The target is UPF0437 protein asl1434 from Nostoc sp.

Target sequence: MQVEETSIEEIQTKIKRLNSKAGQMKMDLHDLAEGLPTDYTQLMDVAAATYEIYRQLDELKQELKKLENAK

Starting nanobody (VHH), numbered sequentially along the chain: QVQLQESGGGLVQPGGSLRLSCAASGFKLQYANVSWVRQAPGEGREWVSGISFDGSYTDYADSVKGRFTIARDNVKNTLYLLMDSLKSDDTAVYYCAKGKYVSPDFSLYEFDSWGQGTQVTVSS

Modelled complex:
Amino acid sequence: MQVEETSIEEIQTKIKRLNSKAGQMKMDLHDLAEGLPTDYTQLMDVAAATYEIYRQLDELKQELKKLENAK
Amino acid sequence: QVQLQESGGGLVQPGGSLRLSCAASGFKLQYANVSWVRQAPGEGREWVSGISFDGSYTDYADSVKGRFTIARDNVKNTLYLLMDSLKSDDTAVYYCAKGKYVSPDFSLYEFDSWGQGTQVTVSS
């Protein structure tokens, strides 16, 4: 019970950090797009990094919802 | 277009320290997982250390934990390996490698670009 409450707080903290990173990745992707064709060779790297941040965020939000519903 | 250039290797006595550098071009370190991999004479390549694209995760092979530190400078686009307490077993060519994937759930050992390597020799 106490371990589950600590896990919820840890997940919420990770979500806050990932939301901040996601905002930065949105800006990086926007800036890259506005600068095209300059640095077009970075498109795949920036897109993959952005995707990974959102993938992790979705997993944590689903985990958090499961833990909160089990209470 | 993707290029990785290692430097900083050399001859050092046991217990000594070295700092390896890897200058990257054609991509930015902040968007890729990058690793150090070494190859000793007559052996296969051994992953040494890696750092994730966002810097949130670093890892080390058990053989170097506590002695080696991976670091990077996104402004200079340069990866570092700080090696302390060097042993004869650390003698190898050290390579900088760009990861094929950025997911933490895939192997850090899948790489799509490599440097030329820099020799580290630890002997008395």

Every structure and effect described here is computed rather than measured, with each outcome resting on how a predicted interface is rated.

Round 1 makes the binder edits Q30R, S52T and P104T, and comes out about level with the starting design in silico. Q30 has no stable partner, whereas R30 forms a salt bridge with target D28. T104 hydrogen-bonds to target E52, which the proline only grazes, and binder position 52 stays unengaged. These gains may be offset by lost packing, of binder K28 against target Q42 and binder V102 against target E52. The starting design remains the incumbent.

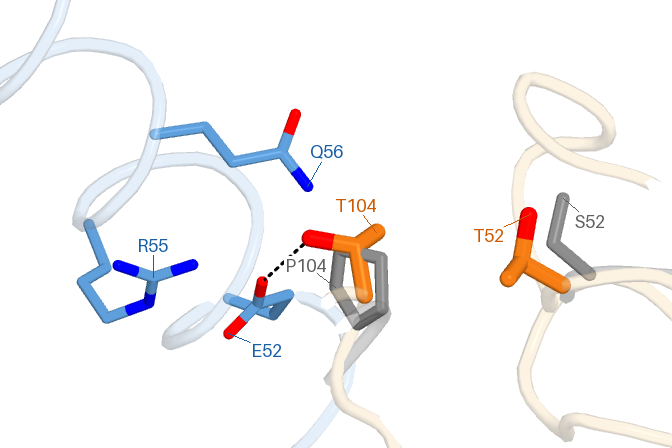
P104T and S52T with target E52, R55 and Q56, showing old side chains in gray, new ones in orange and target residues in blue. Here and below, any dashes link polar atoms that lie close in one sampled model; the text goes by what most predictions agree on, which may be fewer bonds.

Round 2 tries Y31I and F53I, which underperform in silico and are dropped. In the incumbent, Y31 of CDR1 lies against target M25, D28, D45 and V46 and hydrogen-bonds to that D28, while F53 of CDR2 covers target A49, E52 and I53. The variant cannot be placed reliably on the target. Isoleucine is hydrophobic but offers neither a broad ring nor a hydroxyl, so at least one of these aromatics probably matters.

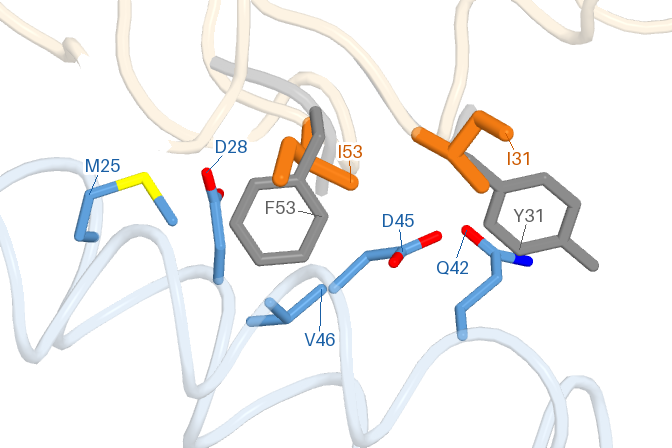
Y31I and F53I, with the old binder laid onto the new pose and target M25, D28, Q42, D45 and V46 drawn.

Round 3 combines S56D, T58I and F111Y, and outperforms the incumbent in silico. S56 in CDR2 only brushes target K21, but D56 forms salt bridges with target R17 and K21, joining binder D54 at this basic stretch of helix. Binder positions 58 and 111 have no lasting target contact before or after. Charge pairing is the likeliest explanation, although it is not tested alone. All three edits carry forward.

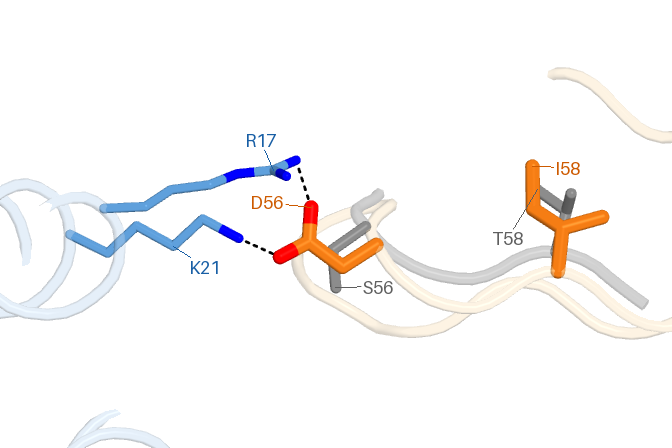
S56D and T58I, shown with target R17 and K21.

In round 4, D56S, P104T and L108S are together expected to hurt. S56 gives up the salt bridges to target R17 and K21, T104 is as peripheral as the proline, and position 108 stays off the target. Binder D54 and V102 also lose packing against target K21 and E52, respectively. A new backbone hydrogen bond between binder G26 and target T41 apparently cannot compensate, and the incumbent stays.

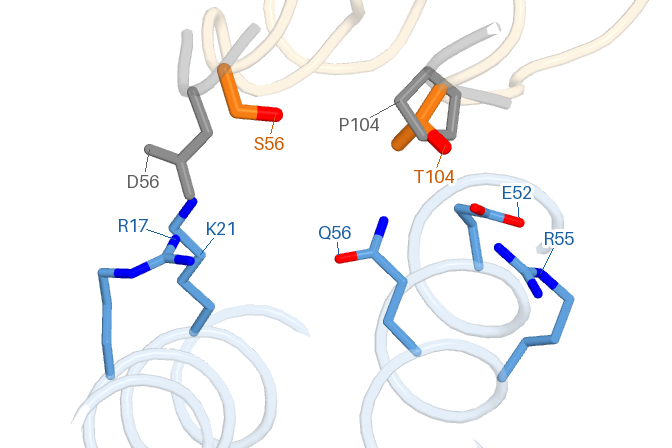
P104T and D56S, with target R17, K21, E52, R55 and Q56.

Round 5 puts S103G and D112S into CDR3, and the pair slightly outperforms the incumbent in silico. Binder position 103 skims target E52 as either serine or glycine, and position 112 has no stable partner in either form. The contacts do not explain this small gain. Both edits are kept.

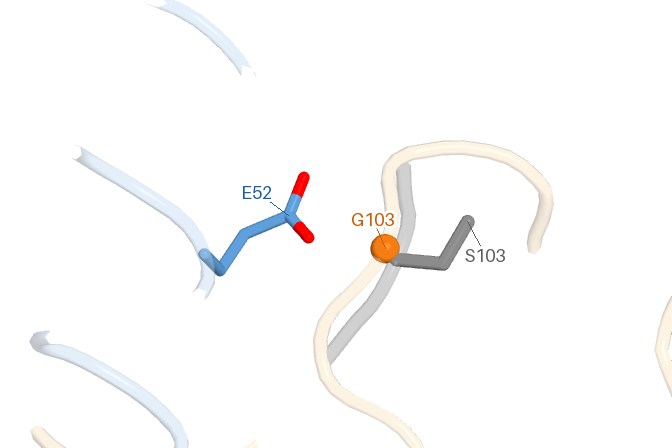
S103G, shown with target E52.

Round 6 introduces Q30R, V34M and Y101T, a set that is expected to help and becomes the new incumbent. The long, positive R30 side chain makes a salt bridge with target D28 that glutamine cannot, while binder positions 34 and 101 remain without steady contacts. The bridge is a plausible contributor. However, it also forms in round 1 with no net gain, so the accompanying edits seem to matter in one round or both.

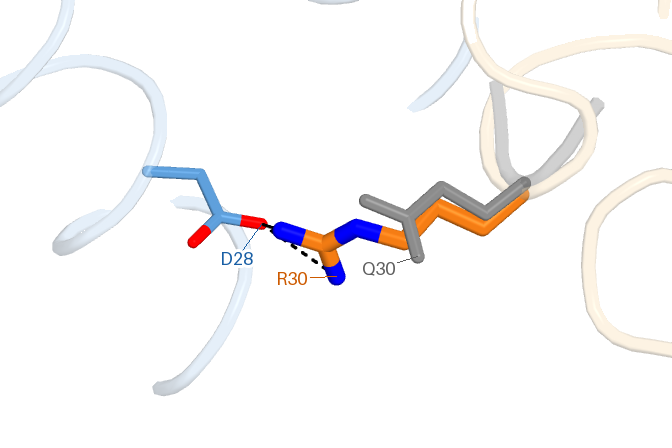
Q30R, shown with target D28.

With D54W, D56W and P104M, round 7 underperforms by a wide margin in silico and is discarded. The incumbent's D54 pairs with target K21 and its D56 with target R17 and K21, while P104 only skirts target E52 and R55. The variant's placement is too uncertain to read new contacts from. Replacing small acidic side chains with bulky neutral rings probably spoils both the charge match and the fit.

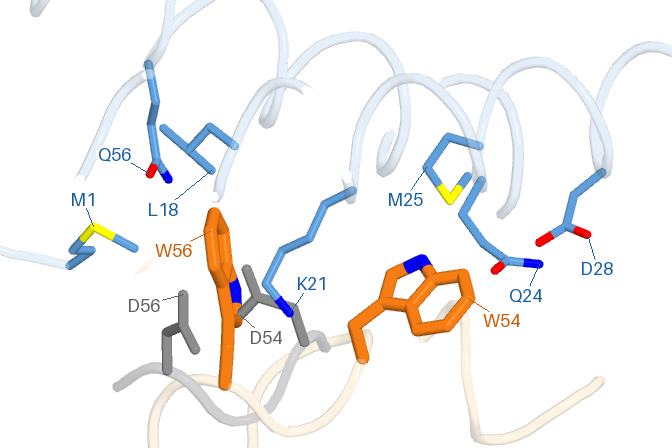
D56W and D54W, with target residues including L18, K21, Q24, M25 and D28.

Round 8 pairs P104T with D105R, and the combination is expected to hurt. T104 settles against target Q56, in place of the proline's light touch on target E52 and R55. Binder position 105 reverses its charge but has no steady partner either way. The contacts offer no clear cause for the decline, and neither edit is kept.

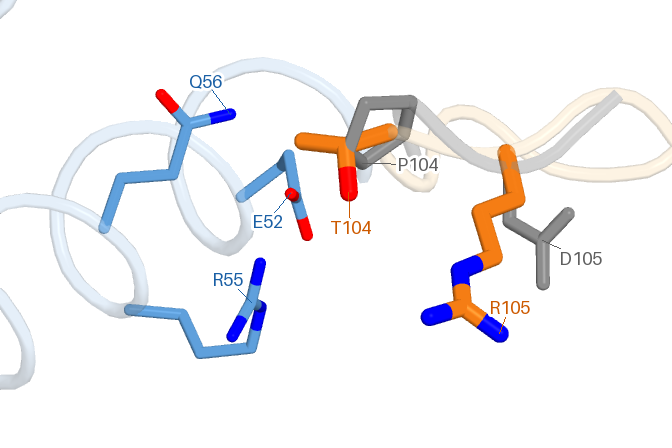
P104T and D105R, with target E52, R55 and Q56.

Round 9 tests P104T, D105R and L108G, and roughly ties the incumbent in silico without replacing it. T104 only grazes the target, and R105 and G108 stay unengaged. Elsewhere, binder Y31 gains packing against target A49, and target K14 picks up a salt bridge from binder D56 and a hydrogen bond from binder Y57. L108G is the only difference from round 8, so it appears to offset that loss indirectly, perhaps by letting the binder sit differently.

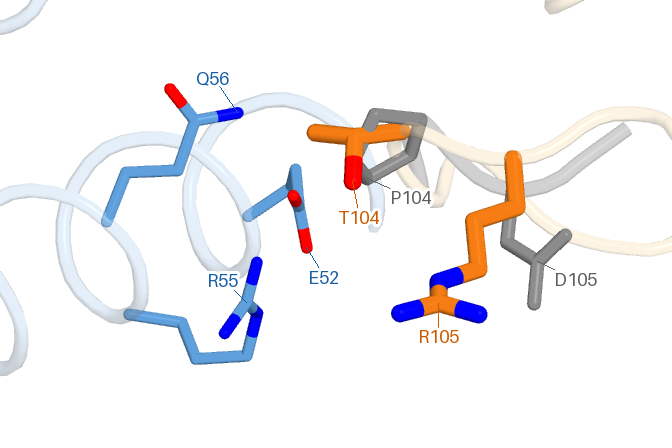
P104T and D105R, drawn alongside target E52, R55 and Q56.

Round 10 applies D56S, Y109E and S112D, which are expected to hurt badly. S56 trades the salt bridges with target R17 and K21 for a faint contact with the lysine. Binder positions 109 and 112 still have no stable partners, yet the losses spread: binder K98 no longer bridges to target D45, and binder Y31 and V102 lose packing against target D28 and A48, respectively. This wider loosening may explain the size of the drop. The incumbent holds.

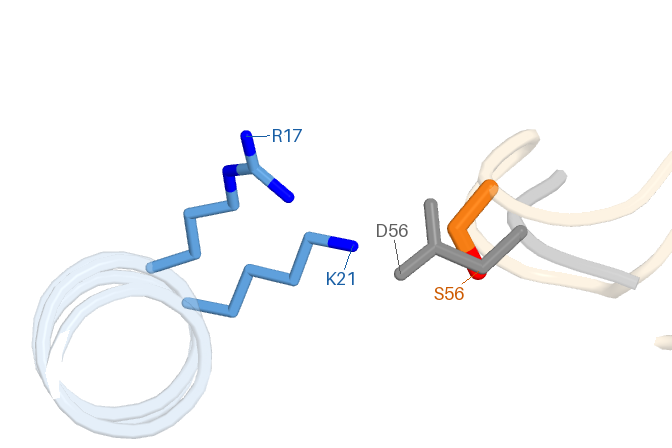
D56S, shown with target R17 and K21.

The round 11 variant carries K28S, V102I and G103K, and underperforms in silico. I102 keeps the valine's packing on target A48 and E52 and extends it to A49, while S28 loses a marginal contact with target Q42. K103 presses against target R55, bringing positive charges together, and binder R30 loses its bridge to target D28. These electrostatic costs plausibly outweigh the extra packing, which also includes binder Y31 on target A49 and binder D56 on target R17. Nothing carries forward.

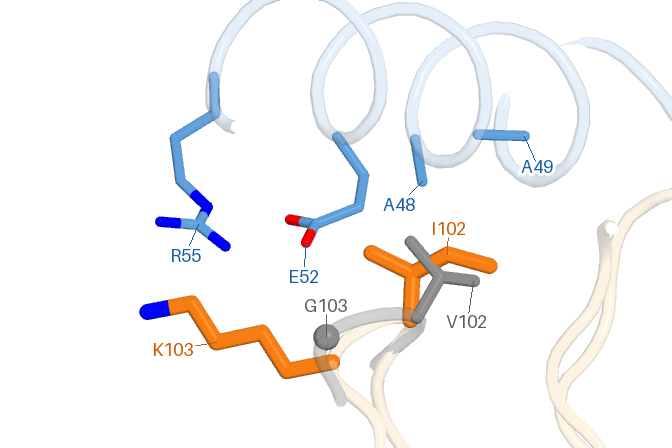
V102I and G103K, with target A48, A49, E52 and R55.

Round 12 makes N33T, D56A and D105R, and underperforms heavily in silico. A56 remains near target R17 and K21 but has no charge to pair with them. Binder positions 33 and 105 make no lasting contact before or after, while target D28 loses its salt bridge with binder R30 and its packing with binder Y31. Removing the CDR2 carboxylate is a likely cause, possibly compounded by the shift in CDR1. The edits are dropped.

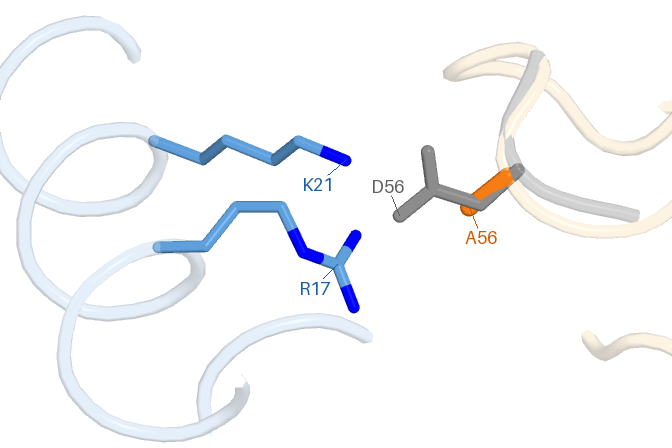
D56A, shown with target R17 and K21.

In round 13, D54E, Y57H and G103N are expected to hurt as a set. E54 still lies against target K21 and makes a backbone hydrogen bond with it, but neither E54 nor binder D56 now forms a salt bridge with that lysine. H57 and N103 stay at the fringe, like the residues they replace. Glutamate preserves the charge, so its extra length may be what upsets the pairing. The incumbent is unchanged.

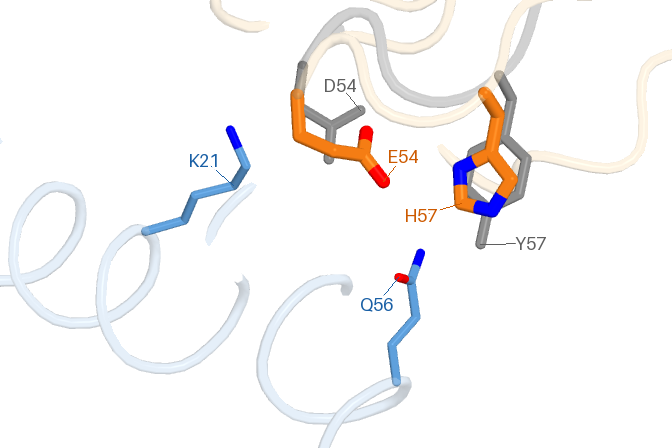
D54E and Y57H, with target K21 and Q56.

Round 14 brings together M34L, D56S and L108T, and underperforms the incumbent in silico. Serine again forfeits the salt bridges to target R17 and K21, and binder positions 34 and 108 remain unengaged. Binder Y31 gains packing against target A49, which seems too little to replace the lost charge pairing. The set is not adopted.

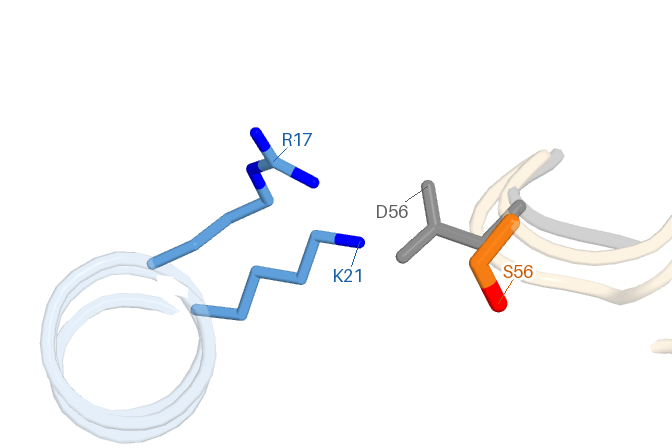
D56S, drawn alongside target R17 and K21.

Round 15 tries P104T, Y109A and S112D, which are expected to hurt and are set aside. The faint contact at binder position 104 moves from target E52 and R55 to Q56, and positions 109 and 112 have no stable partners in either design. The contacts leave this result unexplained.

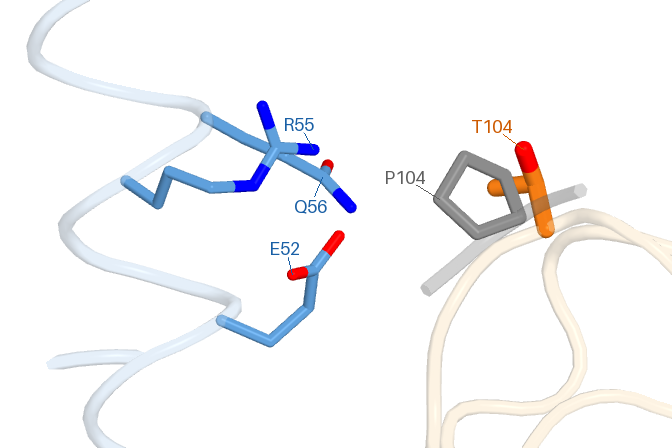
P104T, shown with target E52, R55 and Q56.

With D56A, D105R and F106V, round 16 underperforms severely in silico. A56 retains only a slight touch on target K21 in place of the aspartate's salt bridges. Binder positions 105 and 106 do not engage the target, but V102 in the same loop loses its packing on target A48 and E52. Weakening CDR2 and CDR3 contacts together may account for the large drop. The incumbent stands.

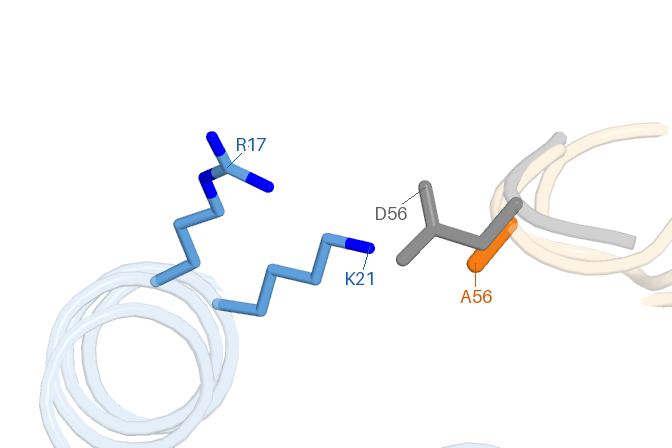
D56A, drawn alongside target R17 and K21.

Round 17 combines F27K, D54Y and D56S, and is expected to hurt greatly. Binder F27 only brushes target D45 in the incumbent, whereas D54 and D56 supply the salt bridges to the target's basic patch. No dependable pose emerges for the variant. As in round 7, losing both aspartates is the likely problem, though F27K may contribute. The edits are rejected.

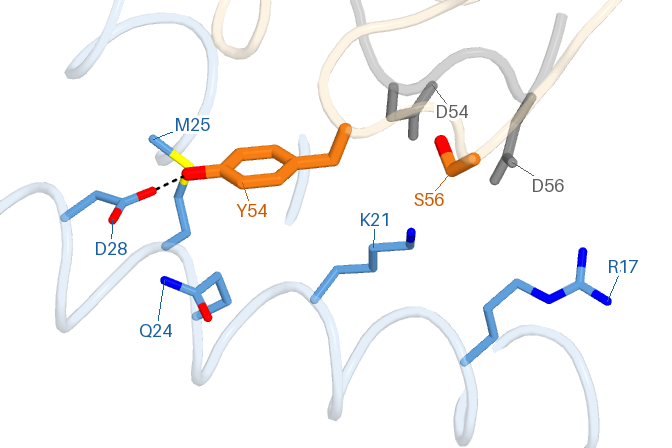
D54Y and D56S, with target R17, K21, Q24, M25 and D28.

The best design overall is the incumbent from round 6, which carries Q30R, V34M, S56D, T58I, Y101T, S103G, F111Y and D112S. It far outperforms the starting design in silico, and its interface is predicted with moderate confidence.

Final sequence: QVQLQESGGGLVQPGGSLRLSCAASGFKLRYANMSWVRQAPGEGREWVSGISFDGDYIDYADSVKGRFTIARDNVKNTLYLLMDSLKSDDTAVYYCAKGKTVGPDFSLYEYSSWGQGTQVTVSS

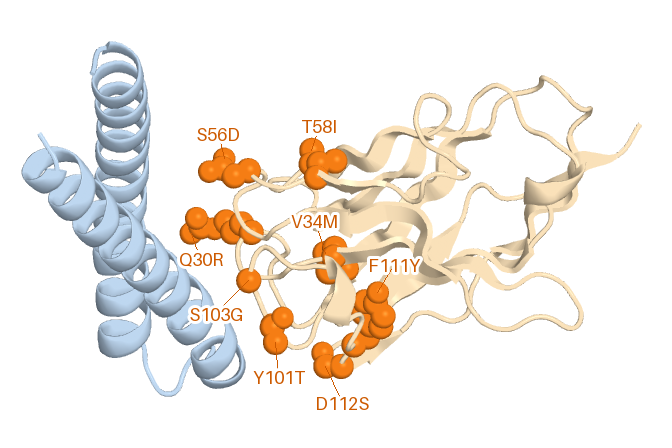
The whole final complex, with the target in pale blue, the binder in pale orange and side chains that differ from the start as orange spheres.

Against this helical target, the predictions favor a binder that matches local charges around a set of packing side chains. The clearest preference is for aspartate at binder position 56, facing target R17 and K21, with another at 54 also pairing with K21. Every variant that removes D56 underperforms in silico, although each carries other edits too. The target's acidic D28 and D45 are met by basic side chains, binder R30 and K98, respectively. For packing, the predictions favor keeping aromatic Y31 against target M25, D28, D45 and V46, aromatic F53 against target A49, E52 and I53, and a compact hydrophobic residue such as V102 against target A48 and E52.

The changes to avoid, all inferred from combined edits, are neutral or bulky replacements for the CDR2 aspartates, the longer glutamate at binder position 54, and exchanging both Y31 and F53 for isoleucine. Binder position 103 appears best kept small, without a positive charge to confront target R55, and no variant with P104T improves on its incumbent. The predictions favor preserving the salt bridges and aromatic packing over trading them for extra contacts at the edge of the site.